A nanobody against a bacterial Rrf2 family transcriptional regulator

The binder covers a surface assembled from three stretches of this Rrf2 family regulator: a helix and loop near the N-terminus, a strand and turn in mid-chain, and a C-terminal helix that runs into a tail. All structures and binding effects described here come from computation rather than measurement.

Target sequence: MISQKAKYALRALVSLARTGRGETMMIGEISKEQSIPKKFLEQILLELKRAGYVASRRGRAGGYELLMAPERIMYGDVLRLIDGPIAPLPCLSKIAYRKCEDCREEASCEVRHVFERVTLATREVLDQTSLADSLRLEELPV

Starting nanobody: DVQLQASGGGSVQAGGSLRLSCVASQNLGRFYSLGWYRQVPGSQRERVALITPRGIIYAGSVEGRFTISRDNAKNSIYLQMNNLKPEDSAVYYCRANNWDGYWGQGTQVTVSS

The predicted pose of the binder on its target:
């Protein structure tokens, strides 16, 4: 399940990407545009900054700017940064594997086999979808 | 590279209307956003209207009076400005953004009392 924090992180990145290379948005502008509580957004932007997605700037053009082209920002990477492993079961995590407490044998677990297919499909979509793929304008009827 | 050519500015009395046009050298669907900005001397450019995938955003000062639109077949962005006020006087710039931001050369709008 995608957390509210991860959803807000993606929304913040969308706003910054729409602003453009070298342009900034103040945290209050992002908060208002995306309806994100400002204190929560501060925590999110700090994590994004530590991971190299954004920088803060001071002075006349102060605010936050996106450091990475949207084509290079993959949904799966941002979700892992904020939420950790993309897995419906602990035993399907690529990053933080652990055995389910009730699981006797992973190879024979009927539930695991079904969710393995779900997890692989989910990771494929998220790891192949960039921020740019969601930012482009749609063609409109003439 | 992207070129934007703005036109349609001019002088008009308060209460009048103008329609600005901006022709892009590329298909508009490739951009993340399309907009109009304005600037008076000594001030920062301010966003007037913006088309995004989620919808259209207007500055509060122009909402209800200005309408942004686009024509994909003509690679064109428009700003219909109605009920113009002297405080709307500025150089108007179109902008297209696909991560790199592109600006038109500007077109002067002057609204007299």

Numbering is sequential along each chain and follows no antibody scheme. At the start, the binder's CDR1 and CDR2 lie mainly against target L135, R136 and L137, while CDR3 meets target A17 to R21 and L66 to P70. Each candidate applies swaps to the baseline, the best design so far, and is compared with it.

1. L28F+P53S is predicted to be strongly beneficial. In CDR2, P53 rested against target L135 and L137, whereas serine hydrogen-bonds to the backbone of target S134. Binder T52 also gains a hydrogen bond to target R18. In CDR1, residue 28 only grazes target L137 before and after. The new polar contacts are the likelier explanation, though the swaps are not tested separately. Both enter the baseline.

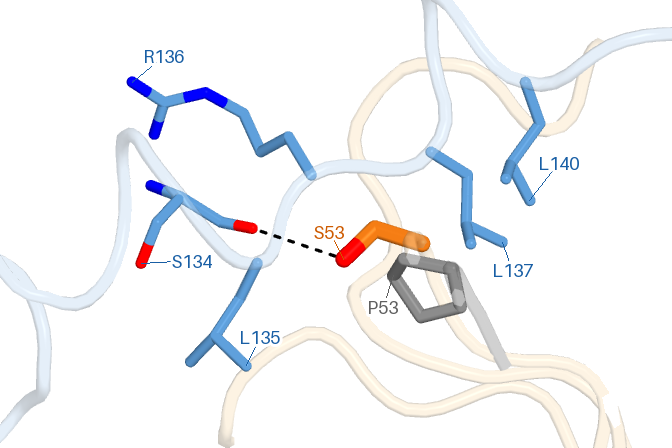
P53S near target S134, L135 and L137, with the old side chain gray, the new one orange and target residues blue. In every panel, a dashed line is a polar contact in that particular model; the text follows the consensus of the predictions, so the two can differ.

2. S53W+W99Q is predicted to be strongly deleterious, and no reliable binding pose emerges. In the baseline, W99 of CDR3 lies against target G20, R21, L66 and M68 to P70, a broad patch that glutamine probably cannot cover. Tryptophan at 53 also replaces the small serine that bonds to target S134. The baseline stays.

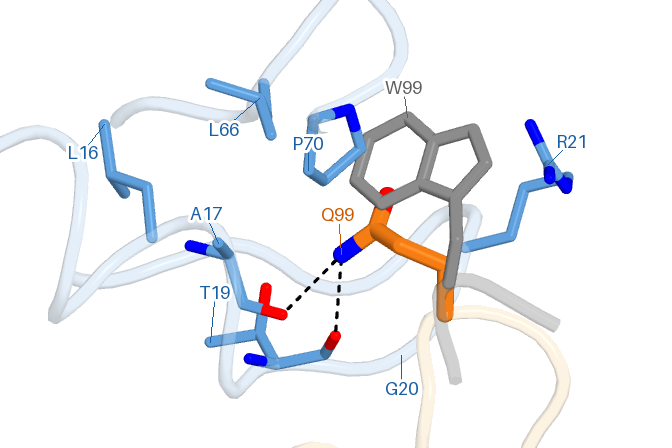
W99Q with target A17, G20, R21, L66 and P70.

3. With G29M+F31G+I51L+N97D, the prediction is again strongly deleterious, and the binder cannot be placed with confidence. Binder G29 and F31 had paired with the backbone of target E138 and L137, respectively, while I51 brushed L137. N97 in CDR3 bonded to the backbone of target A17 and R18. Aspartate cannot donate hydrogen bonds as asparagine does, which is one possible cause among several. The swaps are dropped.

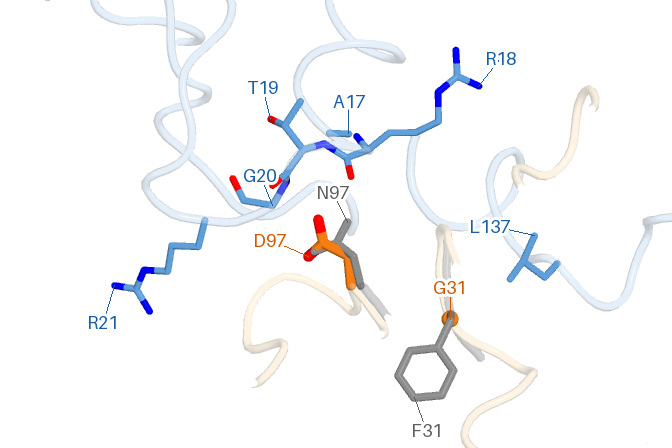
N97D and F31G with target A17, R18 and L137.

4. L34V+T52I+S53T+W99L is predicted to be strongly deleterious and yields no trustworthy pose. Valine shortens the binder side chain lying against target L137, isoleucine removes the hydroxyl facing target R18, and threonine adds a branch beside target S134. Leucine offers much less surface than W99. Any of these could matter, and none is kept.

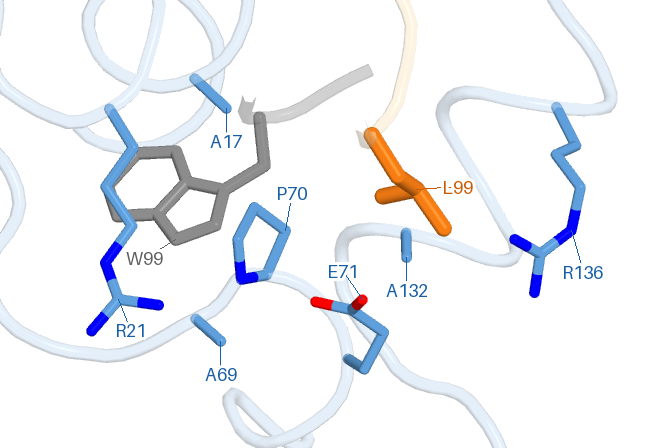
W99L with target A17, R21, A69 and P70.

5. R30G+R54N is predicted to be beneficial and becomes the baseline. The binder's arginines were only marginally in contact, R30 with target R136 and R54 with target R18, and their replacements are similarly peripheral. Removing positive charges from beside target arginines plausibly relieves repulsion. The gain comes even though binder Y32 loses its hydrogen bond to target E71.

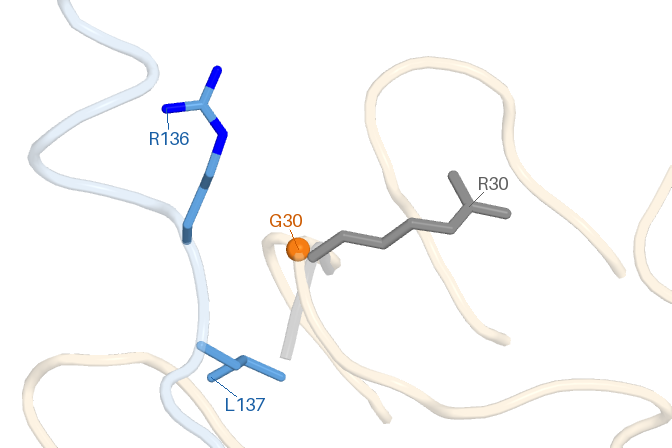
R30G beside target R136 and L137.

6. F31R+S33G, both in CDR1, is predicted to be strongly deleterious and is set aside. Residue 31 keeps its backbone bond to target L137, but glycine at 33 loses a light contact with target R18. Binder T52 also loses its bond to R18, and N97 its bond to target A17, while the Y32 bond to target E71 returns. The swaps may loosen the arrangement around R18.

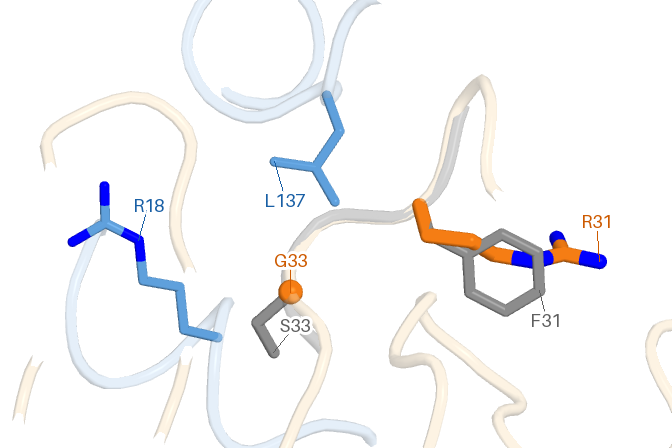
F31R and S33G with target R18 and L137.

7. For F31S+R95K, the predicted effect is strongly deleterious, so the baseline holds. The backbone bond from residue 31 to target L137 survives. In CDR3, lysine fails to reproduce the R95 bond to the backbone of target T19, and N97 lets go of target A17. Gains elsewhere, including binder Q44 against target A61, do not compensate. F31 might help shape CDR1, although its contacts do not show this.

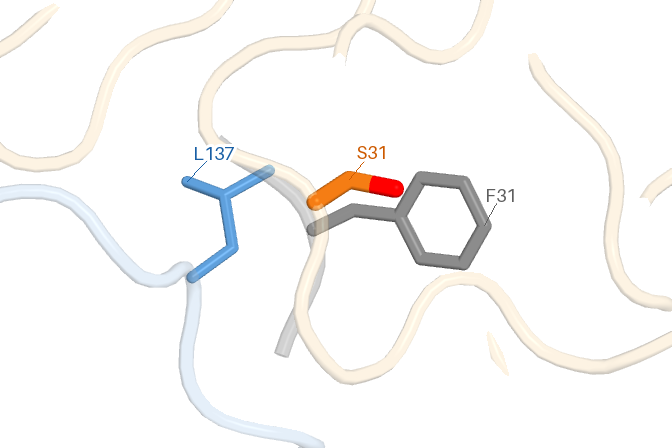
F31S beside target L137.

8. Y32E+S53H is predicted to be strongly deleterious and is discarded. The CDR1 tyrosine spanned target P70, A132, L135 and R136, whereas glutamate reaches only L135. Histidine at 53 preserves the bond to target S134 and adds packing against L135. Suspicion therefore falls on trading an aromatic ring for a charge on a largely nonpolar patch.

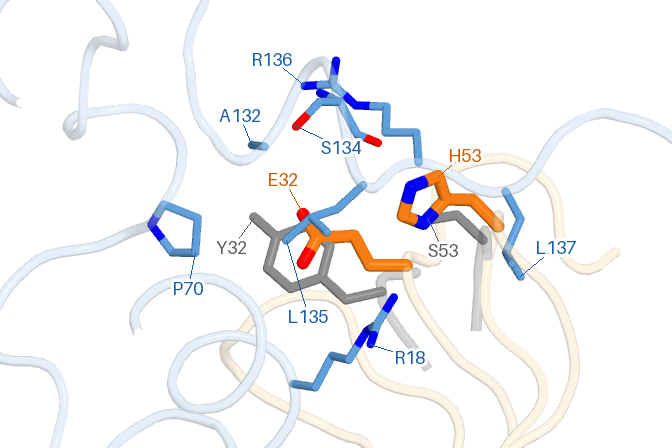
Y32E and S53H with target P70, A132, S134, L135 and R136.

9. N27H+S33E+T52E+W99Q is predicted to be strongly deleterious. The binder adopts a different pose, with Q99 against target R80, P85, I86 and R123. Binder residue 27 loses its bond to target E139, and neither new glutamate pairs with target R18. The new contacts belong to a less favorable arrangement, so they are a poor guide to the original site. The baseline is unchanged.

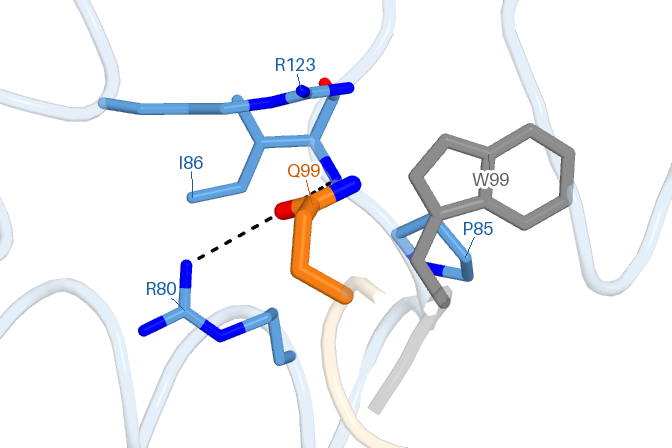
W99Q with target R80, P85, I86 and R123, showing the old binder laid onto the new pose.

10. The pair T52L+R95K is predicted to be deleterious and is not adopted. Leucine still lies against target R18 but cannot hydrogen-bond to it, although binder N54 picks up a bond there. This time K95 does bond to the backbone of target T19, which points tentatively to the missing threonine hydroxyl as the cost.

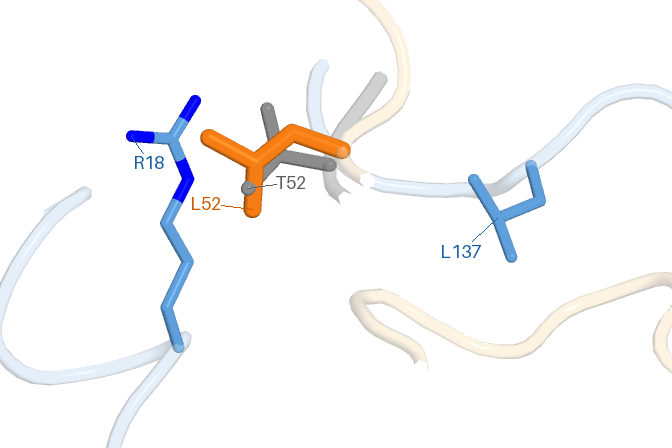
T52L with target R18 and L137.

11. G30S+I57F is predicted to be deleterious, leaving the baseline in place. In CDR2, I57 sat against target E33, while phenylalanine only skims E33 and R18. Serine at 30 loses glycine's slight contact with target L137, though binder G29 gains a backbone bond to it. A poorer fit at either position could be responsible.

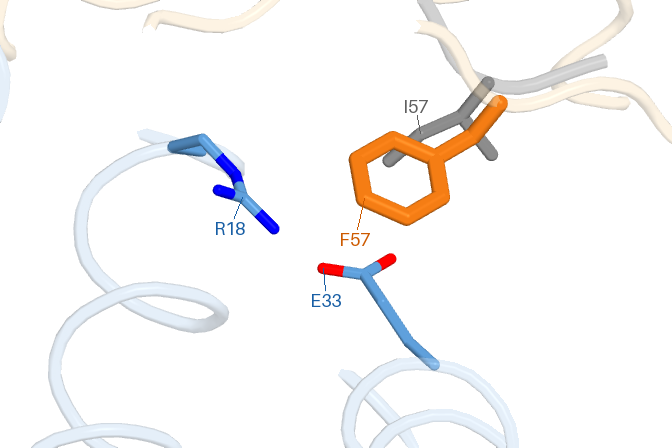
I57F with target R18 and E33.

12. R95Q+N97W is predicted to be strongly deleterious, with no dependable pose, and is rejected. Both original CDR3 side chains bonded to the backbone of target A17 to T19, where a helix ends and carbonyl groups are typically available. A bulky tryptophan may be unable to fit where asparagine did.

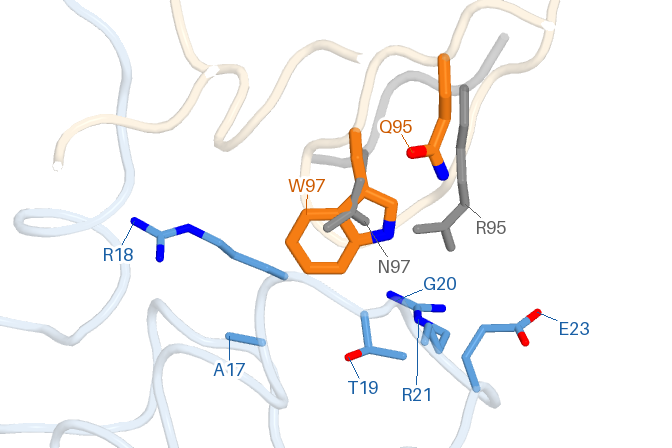
N97W and R95Q with target A17, R18, T19 and E23.

13. For G30D+T52I+S53G+W99Y, the prediction is strongly deleterious, and the pose shifts. Y99 keeps the backbone bond to target R21 but misses target L66 and M68. Binder residues 52 and 53 lose their bonds to target R18 and S134, while D30 merely grazes target R136. Binder Y32 leaves target P70 and A132, and framework R47 trades target E33 for E23. With so much rearranged, no single cause stands out. Nothing carries forward.

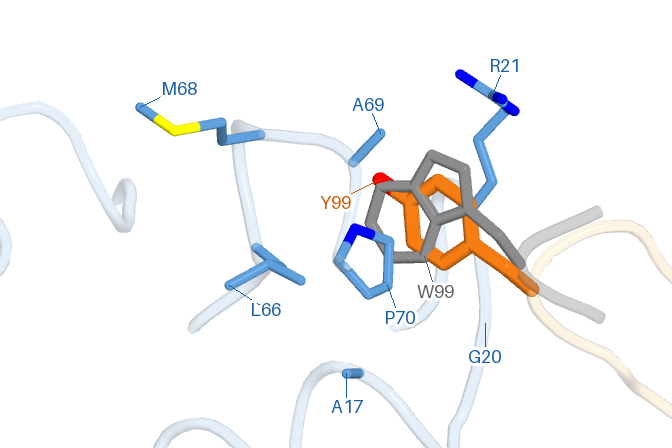
W99Y with target G20, R21, L66, M68 and P70.

14. N27R+R95H is predicted to be neutral, and the baseline is retained. Binder residue 27 loses its bond to target E139, and H95 loses arginine's bond to target T19, while framework Q44 gains one to the backbone of target R60. Neither lost bond appears essential, so the earlier setbacks involving position 95 may owe much to the accompanying swaps.

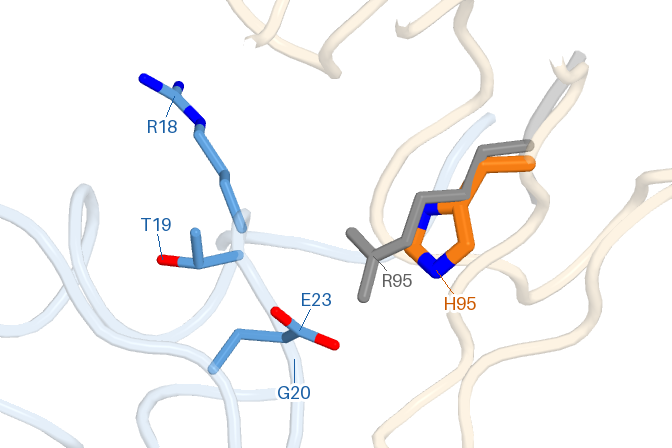
R95H with target R18, T19 and E23.

15. F28I+G29Y+I56P+D100N is predicted to be beneficial, and all four swaps join the baseline. Y29 packs against target E139, where glycine had no side chain to offer. Binder S33 and I51 gain packing against target R18 and L137, respectively. Residue 28 stays peripheral, residue 56 makes no lasting contact, and N100 gives up the salt bridge to target R21. Closer packing may outweigh that loss, but no swap is isolated.

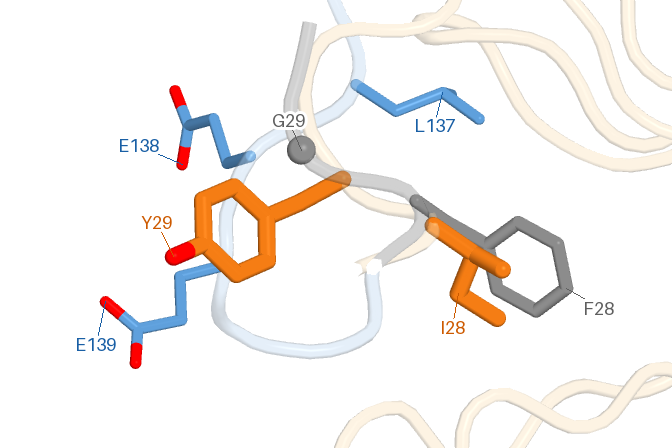
G29Y and F28I with target L137, E138 and E139.

16. Y29G+G30S is predicted to be deleterious and is dropped. Glycine at 29 forms backbone bonds to target L137 and E138, but the tyrosine's packing against target E139 disappears. The G30 backbone bond to L137 is lost, as is the bond from framework R70 to E138. Tyrosine followed by glycine seems to fit the target's tail better.

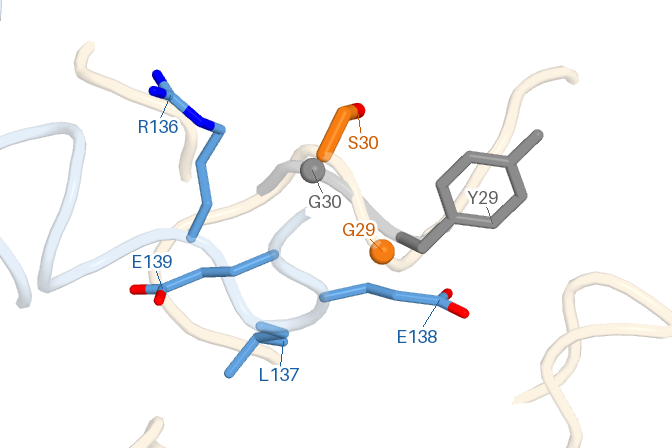
Y29G and G30S with target R136 to E139.

17. S53P+R95G is predicted to be strongly deleterious, so the baseline stands. Proline again lies against target L135 and L137 without bonding to S134, and G95 makes no stable contact. Binder G30 and S33 lose their bonds to target L137 and R18, and Y32 leaves target R136. This agrees with serine helping in candidate 1, though glycine at 95 may also unsettle CDR3.

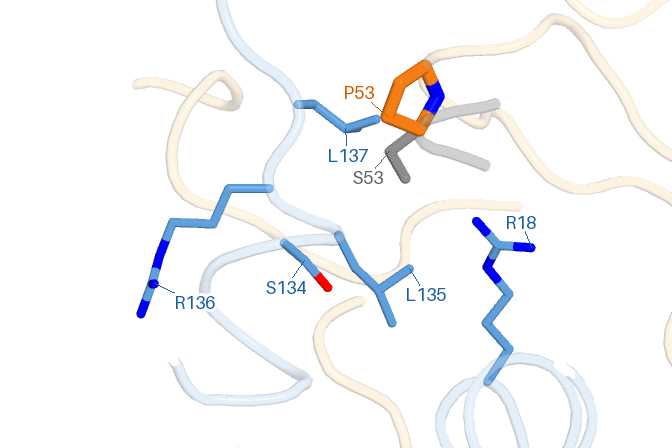
S53P with target R18 and S134 to L137.

The best design overall is candidate 15, which carries L28I+G29Y+R30G+P53S+R54N+I56P+D100N relative to the start. It is predicted to be a large improvement, with a confidently modelled interface.

Final nanobody: DVQLQASGGGSVQAGGSLRLSCVASQNIYGFYSLGWYRQVPGSQRERVALITSNGPIYAGSVEGRFTISRDNAKNSIYLQMNNLKPEDSAVYYCRANNWNGYWGQGTQVTVSS

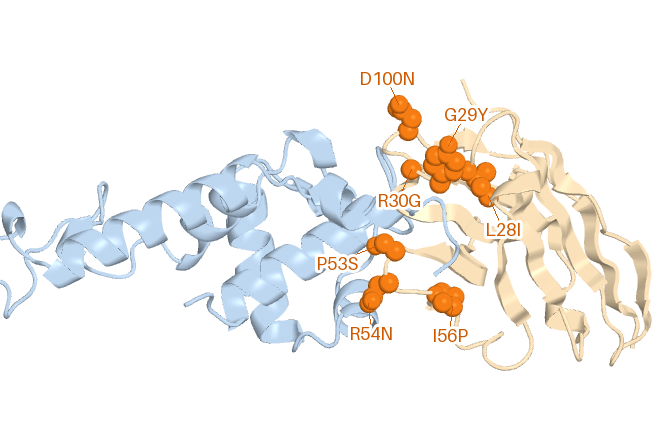
The final complex, with the target pale blue, the binder pale orange and side chains that differ from the start as orange spheres.

The predictions favor a binder with broad aromatic side chains on the target's nonpolar patches: W99 across target G20, R21 and L66 to P70, and Y32 across target P70, A132, L135 and R136. Small polar side chains suit the neighboring sites, with binder T52 bonding to target R18, S53 to the backbone of S134, and N97 to the backbone of A17 and R18. Along the target's tail, the favored arrangement has binder G30 and F31 pairing with the L137 backbone, L34 and I51 against L137, and Y29 against E139.

The predictions argue against shrinking W99, putting a charge at binder position 32, removing the hydroxyl at 52, replacing F31, or placing arginines at 30 and 54 beside target R136 and R18. The bonds made by binder N27 and R95, the Y32 bond to target E71 and the D100 salt bridge look expendable. Because every candidate combines swaps, these preferences are inferences from the overall pattern.